Mutating a nanobody against a gamma carbonic anhydrase family protein

The starting design is a 113-residue nanobody, numbered sequentially along its chain, and its target is a gamma carbonic anhydrase family protein. Every structure here is a computed model, and every effect on binding is a prediction, not a measurement.

Target: MKDTNKQHMPSIAESAFIAWNAHVCGDAELAEHTSVWFSATVRADIAPIKIGKNSNIQDNAVVHVDENIPCIVGENVTVGHGAILHSCTVKNGSTIGMGAIVLNEAVIEENSMVGAGALVTQGKTFPAGSLILGSPAKAVRSLTDEEIKAMKKNTENYVRHAAEEKERQKNRE

Starting nanobody: QVQLQESGGGLVQAGGSLRLSCAASGNTSSILTIGWYRQAPGKEREFVAAINTGGITIYADSVKGRFTISRDNAKNTVYLQMNSLKPEDTAVYYCASGGGSYWGQGTQVTVSS

The predicted pose of the binder on its target:
């Protein structure tokens, strides 16, 4: 089925930052204060992608989809450098560590951390507030309140850094 | 092996409502996401709404606030409640499972002015 979302223009909030060499295409919705960093790809060509407020898609990260399986990134989510999200759901306040892979139909519940390089296989889910490690990934413990606050602070920092980089990118003209 | 069967289509006046059903049968343990798509004559098929097993939903902008997708996992059935129907909602409505592997036969919805 080749004609689903390929010709849609993305819906990108005015406050969002899209790096000059990032690729955002198809039926992608990027909410307020989102950012897509250098060489990242958000490709909603055969199913929709949604990225909620304040979330960041860091350098070289990929968000893609299979036919009929949307990818949903919630609010205040960090998707680390080189991570791959493929037709999964990442709920609010979670962090996807650099180089992690989250496959079709997996659900990362609220305020969870997927460790760097972890592989979350198809359909897996874990309790909210989990530290998720390994390949294949497992929930290894609950995150502490301090860890959750640190993740939130990091995401807030990225909102600020994205605004600064957006201004620099405009001035490069 | 999964079979999808739509029902609930028909003729309705503008402003009216219809409820579509998508019943899944066969090896349904592999059905995670069900979506609705529609195709009007001479147009490309377009996304309408989808719901995963956890109840997370997504809607096309053209139907937000008017259509509601829901599922009953015990019955392996997904519903599309269509309210405030407009003539431009006239189409054949299809349900599909994730990966595009299984499609229903479609059900006609016709909205008269």
């Amino acid at each position: 089925m080749k004609d689903t979302n390929k010709q849609h223009m993305p819906s990108i909030a005015e406050s969002a930052f899209i790096a000059w060499n990032a690729h955002v295409c198809g039926d992608a919705e990027l909410a307020e204060h989102t950012s897509v960093w250098f060489s990242a790809t958000v490709r909603a060509d055969i199913a929709p992608i949604k990225i909620g407020k304040n979330s960041n898609i860091q350098d070289n990260a990929v968000v893609h989809v299979d036919e009929n399986i949307p990818c949903i990134v919630g609010e205040n989510v960090t998707v680390g450098h080189g991570a791959i999200l493929h037709s999964c759901t990442v709920k609010n306040g979670s962090t996807i560590g650099m180089g992690a892979i989250v496959l079709n139909e997996a659900v990362i519940e609220e305020n969870s951390m997927v460790g760097a390089g972890a592989l979350v296989t198809q359909g897996k889910t874990f309790p909210a507030g989990s530290l998720i490690l390994g390949s294949p990934a497992k929930a290894v413990r609950s995150l502490t309140d301090e860890e959750i606050k640190a993740m939130k602070k990091n995401t807030e920092n990225y909102v600020r850094h994205a605004a600064e980089e957006k201004e620099r990118q405009k001035n490069r003209e | 092996q999964v079979q999808l069967q739509e029902s609930g289509g028909g003729l309705v006046q503008a402003g009216g409502s219809l409820r579509l059903s998508c019943a899944a049968s066969g090896n349904t343990s592999s059905i995670l996401t069900i979506g609705w798509y529609r195709q009007a004559p001479g147009k490309e098929r377009e996304f309408v709404a989808a719901i995963n097993t956890g109840g997370i939903t997504i809607y096309a902008d053209s139907v937000k606030g008017r259509f509601t997708i829901s599922r009953d996992n015990a019955k392996n059935t997904v519903y599309l409640q269509m309210n405030s129907l407009k003539p431009e909602d006239t189409a054949v409505y299809y349900c599909a499972s994730g990966g595009g592997s299984y499609w229903g036969q479609g059900t006609q919805v016709t909205v008269s002015s």

The nanobody sits mostly on the target's loops. In CDR1, L32 and T33 meet target E105. In CDR2, A50, I56 and I58 cover target K50, P70, T89 and K91. Framework Y37 and the backbone of CDR3's S97 hydrogen-bond to target N68, while framework F47 rests on target P48. Target E29 forms a salt bridge with the nanobody's K64 but also lies near its like-charged D61.

Each step mutates the nanobody, starting from the best design so far.

Step 1. How does L32F/I58V/G99A fare against the starting design? L32 rests on target E105, I58 lies against target K50 and P70, and G99 grazes target E67 and I69. Result: it is predicted to fare worse. The model cannot place this variant with confidence, and the loss cannot be assigned to any one mutation.

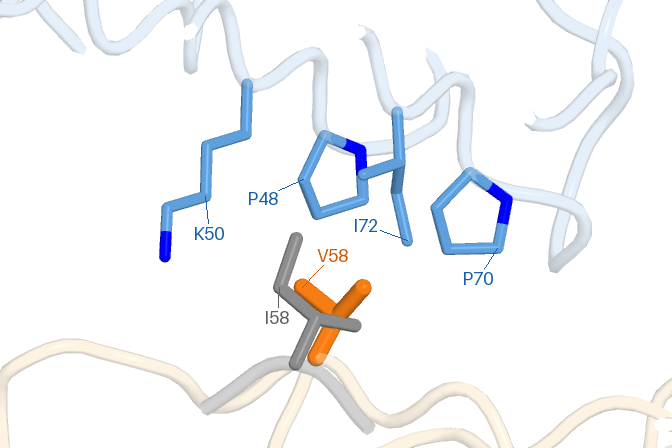
I58V beside target P48, K50, P70 and I72, with the old side chain in gray, the new one in orange and target residues in blue. These views use one predicted model apiece and draw its polar contacts as dashes; some don't hold up in repeat predictions, and the text doesn't count them.

Step 2. Would L32K be preferred over the starting design? It puts a positive charge where leucine touches the target's acidic E105. Result: no, the starting design is predicted to bind better. No reliable binding position emerges, so a positive charge here is apparently not enough by itself.

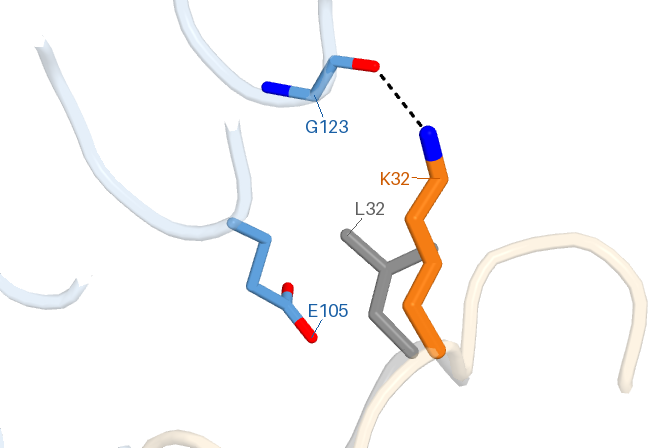
L32K near target E105 and G123.

Step 3. Is G100L likely to reinforce the interaction? G100, in CDR3, has no consistent contact with the target. Result: no, it is predicted to undermine it. The variant's placement is uncertain, leaving no contacts to explain the loss. A bulky side chain may suit this short loop poorly.

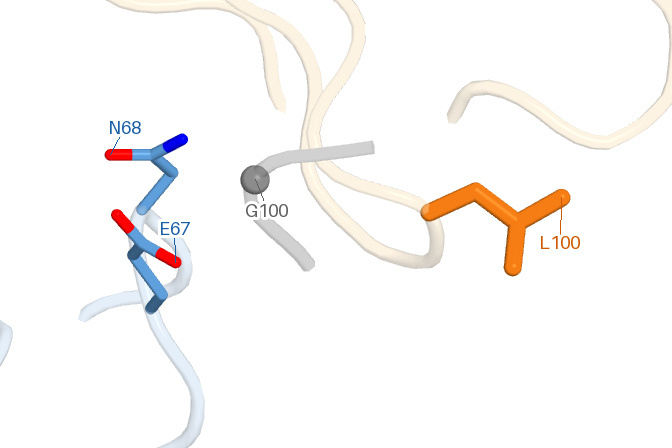
G100L overlaid on the earlier design's pose, near target E67 and N68.

Step 4. How does I34M/I56D/G100S compare with the starting design? I56 lies against target T89 and K91, while I34 and G100 make no lasting target contact. Result: it is predicted to fare far better, and becomes the best design so far. D56 forms a salt bridge with K91, whereas M34 and S100 stay out of steady contact. Pairing the lysine with an acid is the likeliest reason, though indirect help from the other mutations remains possible.

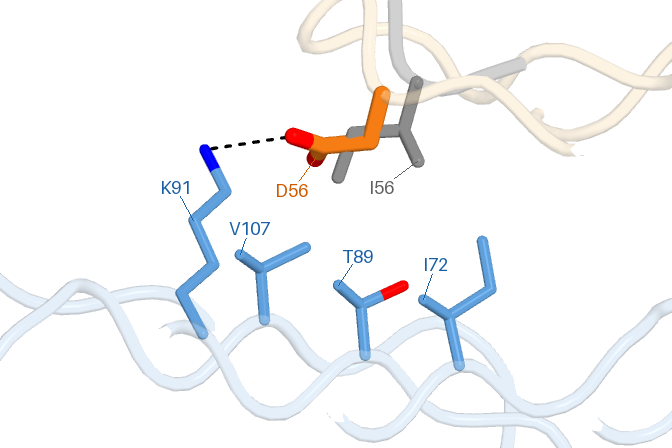
I56D among target I72, T89, K91 and V107.

Step 5. Would L32R/G54S be preferred over the best design so far? L32 still rests on target E105, and G54, in CDR2, has no steady partner. Result: yes, it is predicted to bind better, and both mutations are kept. R32 lies against E105, S54 brushes target V107, and framework R45 gains contact with target M1. Arginine's longer reach and broad, flat tip may suit this spot better than lysine did, but the gain belongs to the pair of mutations.

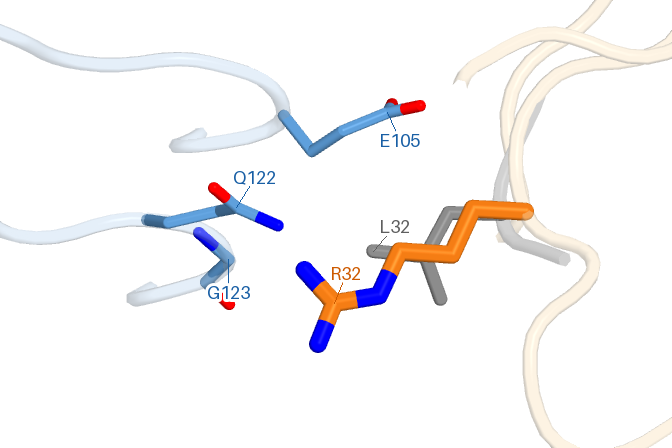
L32R beside target E105, Q122 and G123.

Step 6. Is D56L/S101K likely to strengthen the interaction? D56 now touches target T89 as well as pairing with K91, and S101 in CDR3 hydrogen-bonds to target E67. Result: no, it is predicted to weaken it greatly. The model finds no convincing arrangement. Leucine cannot make the salt bridge, and lysine may not reproduce serine's short hydrogen bond, so either could be responsible.

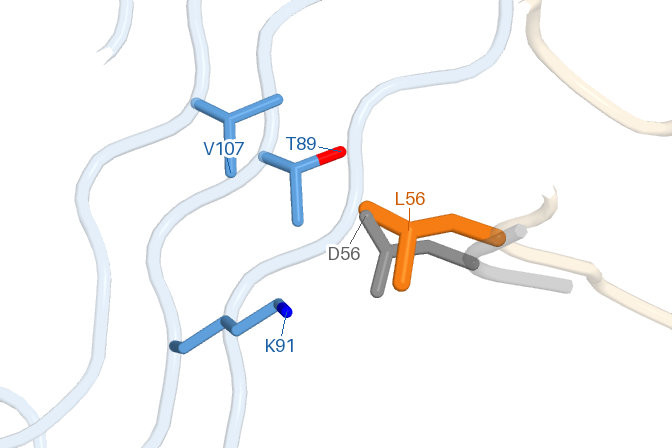
D56L near target T89, K91 and V107.

Step 7. How does A50L/D56N/G99K fare against the best design so far? A50 sits on target P70, D56 holds target T89 and K91, and G99 skims target E67 and I69. Result: it is predicted to fare far worse, with no dependable placement. Asparagine keeps aspartate's shape without its charge, which could be costly beside K91. The larger residues at 50 and 99 might also crowd the interface.

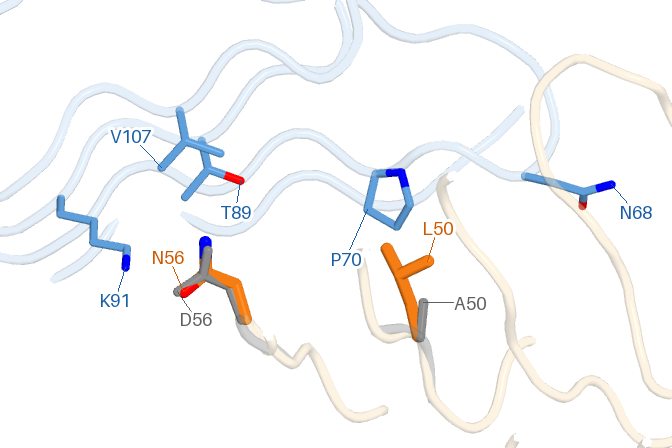
D56N and A50L overlaid on the earlier design's pose, near target N68, P70, T89, K91 and V107.

Step 8. Would S54V be the better choice for engaging the target? S54 makes only glancing contact with target V107. Result: no, the best design so far is predicted to bind better. V54 comes near target K91, V107 and E109 without settling against any of them. A branched, nonpolar side chain may gain little at this partly charged edge, and may suit the CDR2 turn less well than serine.

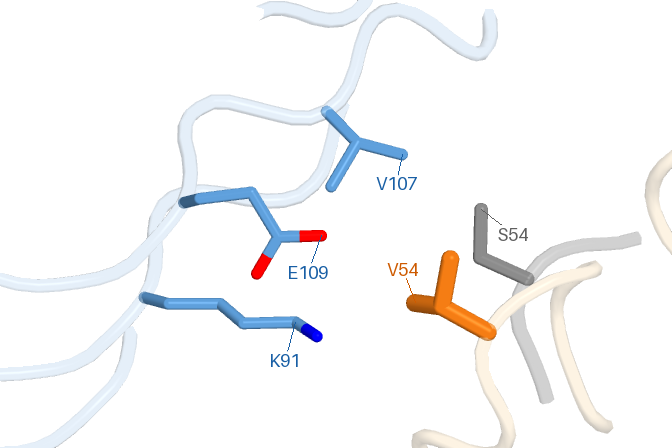
S54V near target K91, V107 and E109.

Step 9. Is R32L/D56I likely to reinforce the interaction? It restores the starting residues where R32 meets target E105 and D56 meets target T89 and K91. Result: no, a large loss is predicted. L32 still touches E105, and I56 lies against T89 and V107, but the salt bridge is gone. Nonpolar contact seems a poor substitute for complementary charge, although the two reversions are not separated here.

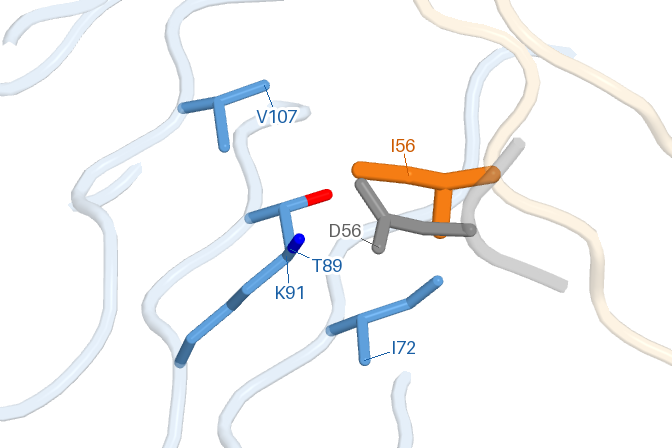
D56I among target I72, T89, K91 and V107.

Step 10. How does R32L/N52H/D56I compare with the best design so far? It combines the same reversions, facing target E105 and K91, with a change to N52, which in the current model hydrogen-bonds to target T89. Result: it is predicted to fare worse. H52 hydrogen-bonds to the backbone of E105, L32 touches E105, and I56 contacts T89, K91 and V107. The nanobody's Y59 backbone gains a hydrogen bond to target K50, while T33 loses touch with target I69. The drop is smaller than in step 9, so histidine seems to compensate partly.

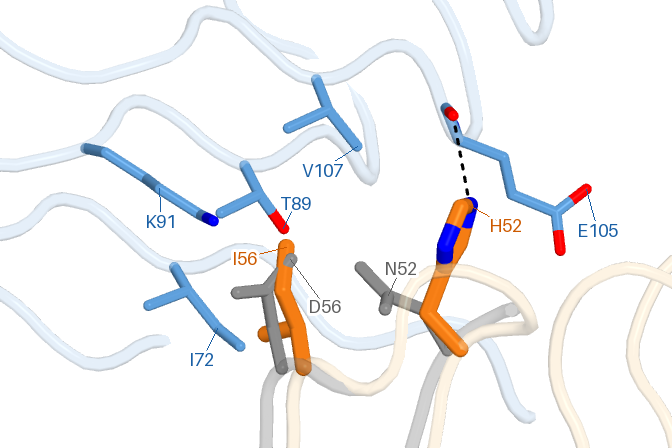
D56I and N52H among target I72, T89, K91, E105 and V107.

Step 11. Would R32Q/D56R/A96R be preferred for engaging the target? R32 leans on target E105, D56 pairs with target K91, and A96 only just reaches target N68. Result: no, the best design so far is predicted to bind far better. The variant has no trustworthy pose. Arginine at 56 would face K91 with a like charge, a plausible cause, though the other mutations may contribute.

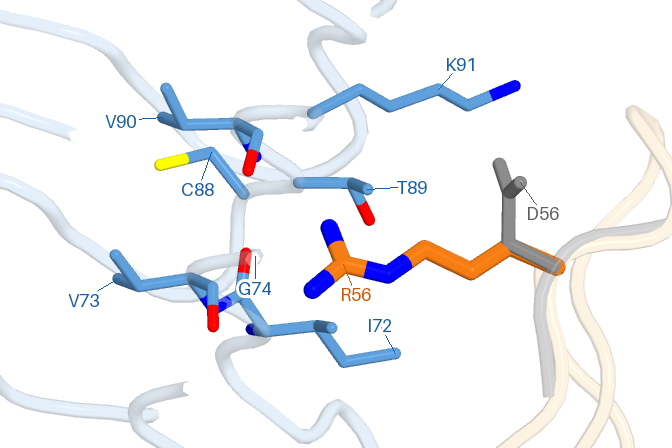
D56R overlaid on the earlier design's pose, with nearby target residues including I72, T89 and K91.

Step 12. Is S97T likely to strengthen the interaction? It adds a methyl group to a CDR3 residue whose backbone hydrogen-bonds to target N68. Result: yes, it is predicted to strengthen it, and T97 is carried forward. The backbone bond stays. Elsewhere, R32 gains a salt bridge with target E105 and contact with target G123, and the nanobody's K64 is no longer close to the like-charged target K50. The benefit looks indirect, perhaps because threonine's branch steadies the neighboring loops.

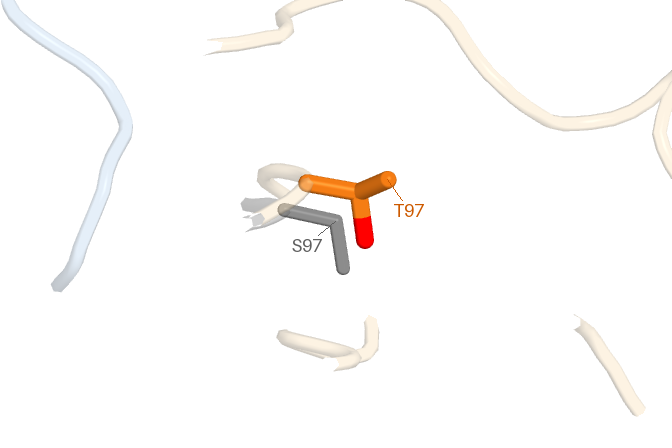
S97T, with no target residue close enough to be drawn.

Step 13. How does I58V/S101K fare against the best design so far? I58 now nestles among target P48, K50, P70 and I72, while S101 only grazes target E67 and N68. Result: it is predicted to fare far worse. The shorter V58 loses K50, and K101 finds no steady partner. The backbones of G99 and target E67 now hydrogen-bond, as do S100 and target N68, but T97 loses its bond to N68. D56 also leaves target T89, and framework W103 leaves target M1. Either mutation could be behind this rearrangement.

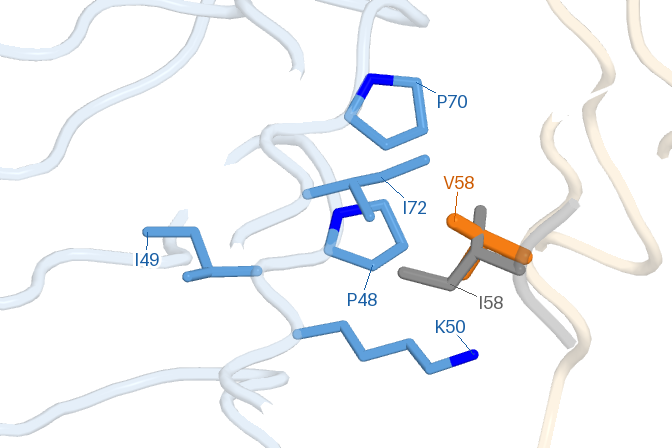
I58V among target P48, I49, K50, P70 and I72.

Step 14. Would R32A/T33L/I58S be the better choice? R32 pairs with target E105, T33 hydrogen-bonds to E105 and touches target I69, and I58 covers the patch around target P70. Result: no, the best design so far is predicted to bind far better. The model cannot settle on a placement. Removing a charge, a hydroxyl and a nonpolar anchor together probably strips away too much of the interface.

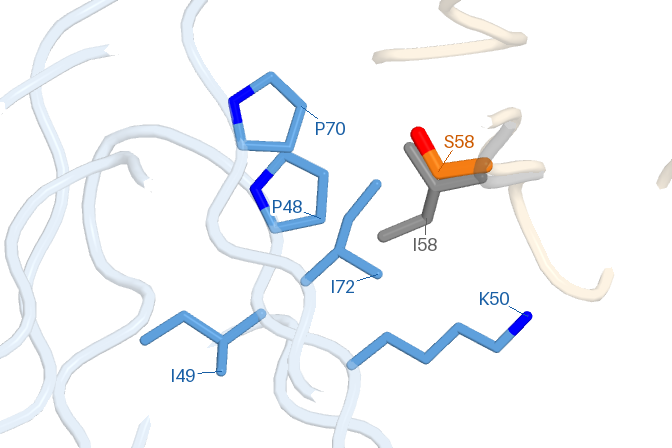
I58S overlaid on the earlier design's pose, near target P48, K50, P70 and I72.

Step 15. Is A50G/S54L/D56M likely to reinforce the interaction? A50 rests on target P70, S54 brushes target K91, V107 and E109, and D56 pairs with K91. Result: no, it is predicted to undermine it severely, leaving no credible pose. Glycine removes the methyl group that touched P70, leucine adds bulk where valine fared poorly, and methionine cannot form a salt bridge. Any of these could contribute.

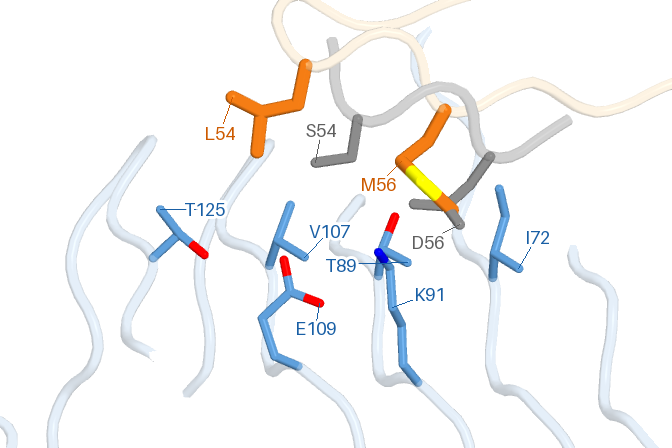
D56M and S54L near target T89, K91, V107 and E109.

Step 16. How does R32L/M34I compare with the best design so far? R32 pairs with target E105 and touches target G123, while M34 has no lasting target contact. Result: it is predicted to fare worse. L32 still touches E105 but gives up the salt bridge and G123, and I34 stays out of steady contact. Losing arginine is the visible explanation, though position 34 could matter through the nanobody's own fold.

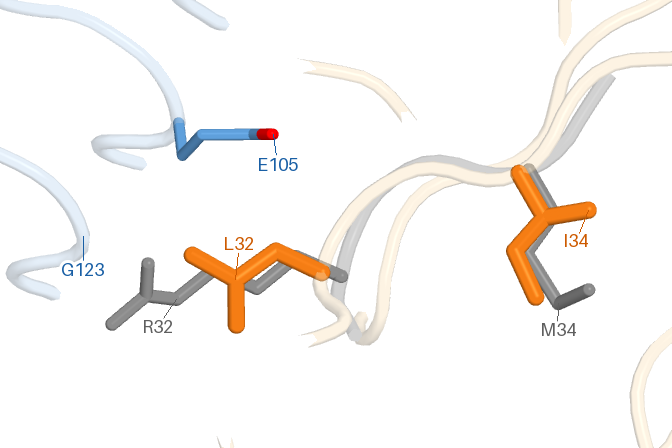
R32L and M34I, with target E105 and G123.

The best design overall comes from step 12 and carries L32R/I34M/G54S/I56D/S97T/G100S. Its interface is modeled with confidence, and it is predicted to bind far better than the starting design.

Final nanobody: QVQLQESGGGLVQAGGSLRLSCAASGNTSSIRTMGWYRQAPGKEREFVAAINTSGDTIYADSVKGRFTISRDNAKNTVYLQMNSLKPEDTAVYYCATGGSSYWGQGTQVTVSS

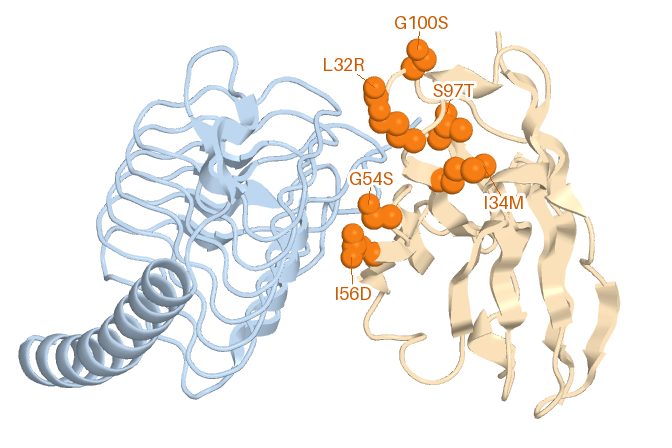
The final complex, with the target in pale blue, the nanobody in pale orange and the side chains that differ from the start as orange spheres.

So what does this target want? The predictions favor complementary charges around a nonpolar patch. Aspartate at nanobody position 56 pairs with target K91, and every variant that replaces it is predicted to bind worse, though always alongside other mutations. Target E105 is best served by arginine at 32 and the hydrogen bonds of T33. Between these sites, the models favor isoleucine at 58 and a small alanine at 50, both against target P70.

Threonine is favored at 97, where its backbone joins Y37 in hydrogen-bonding to target N68, and serine is preferred to valine at 54. N52 hydrogen-bonds to target T89, though histidine helps in one weaker background. The framework adds untested support: F47 on target P48, R45 and W103 on target M1, and salt bridges from E44 and K64 to target K2 and E29, respectively.

The predictions argue against lysine at 32, leucine at 100 and valine at 54, each tested alone. On evidence from combined mutations, they also discourage shortening I58, placing lysine at 101 and, most consistently, giving up the negative charge at 56.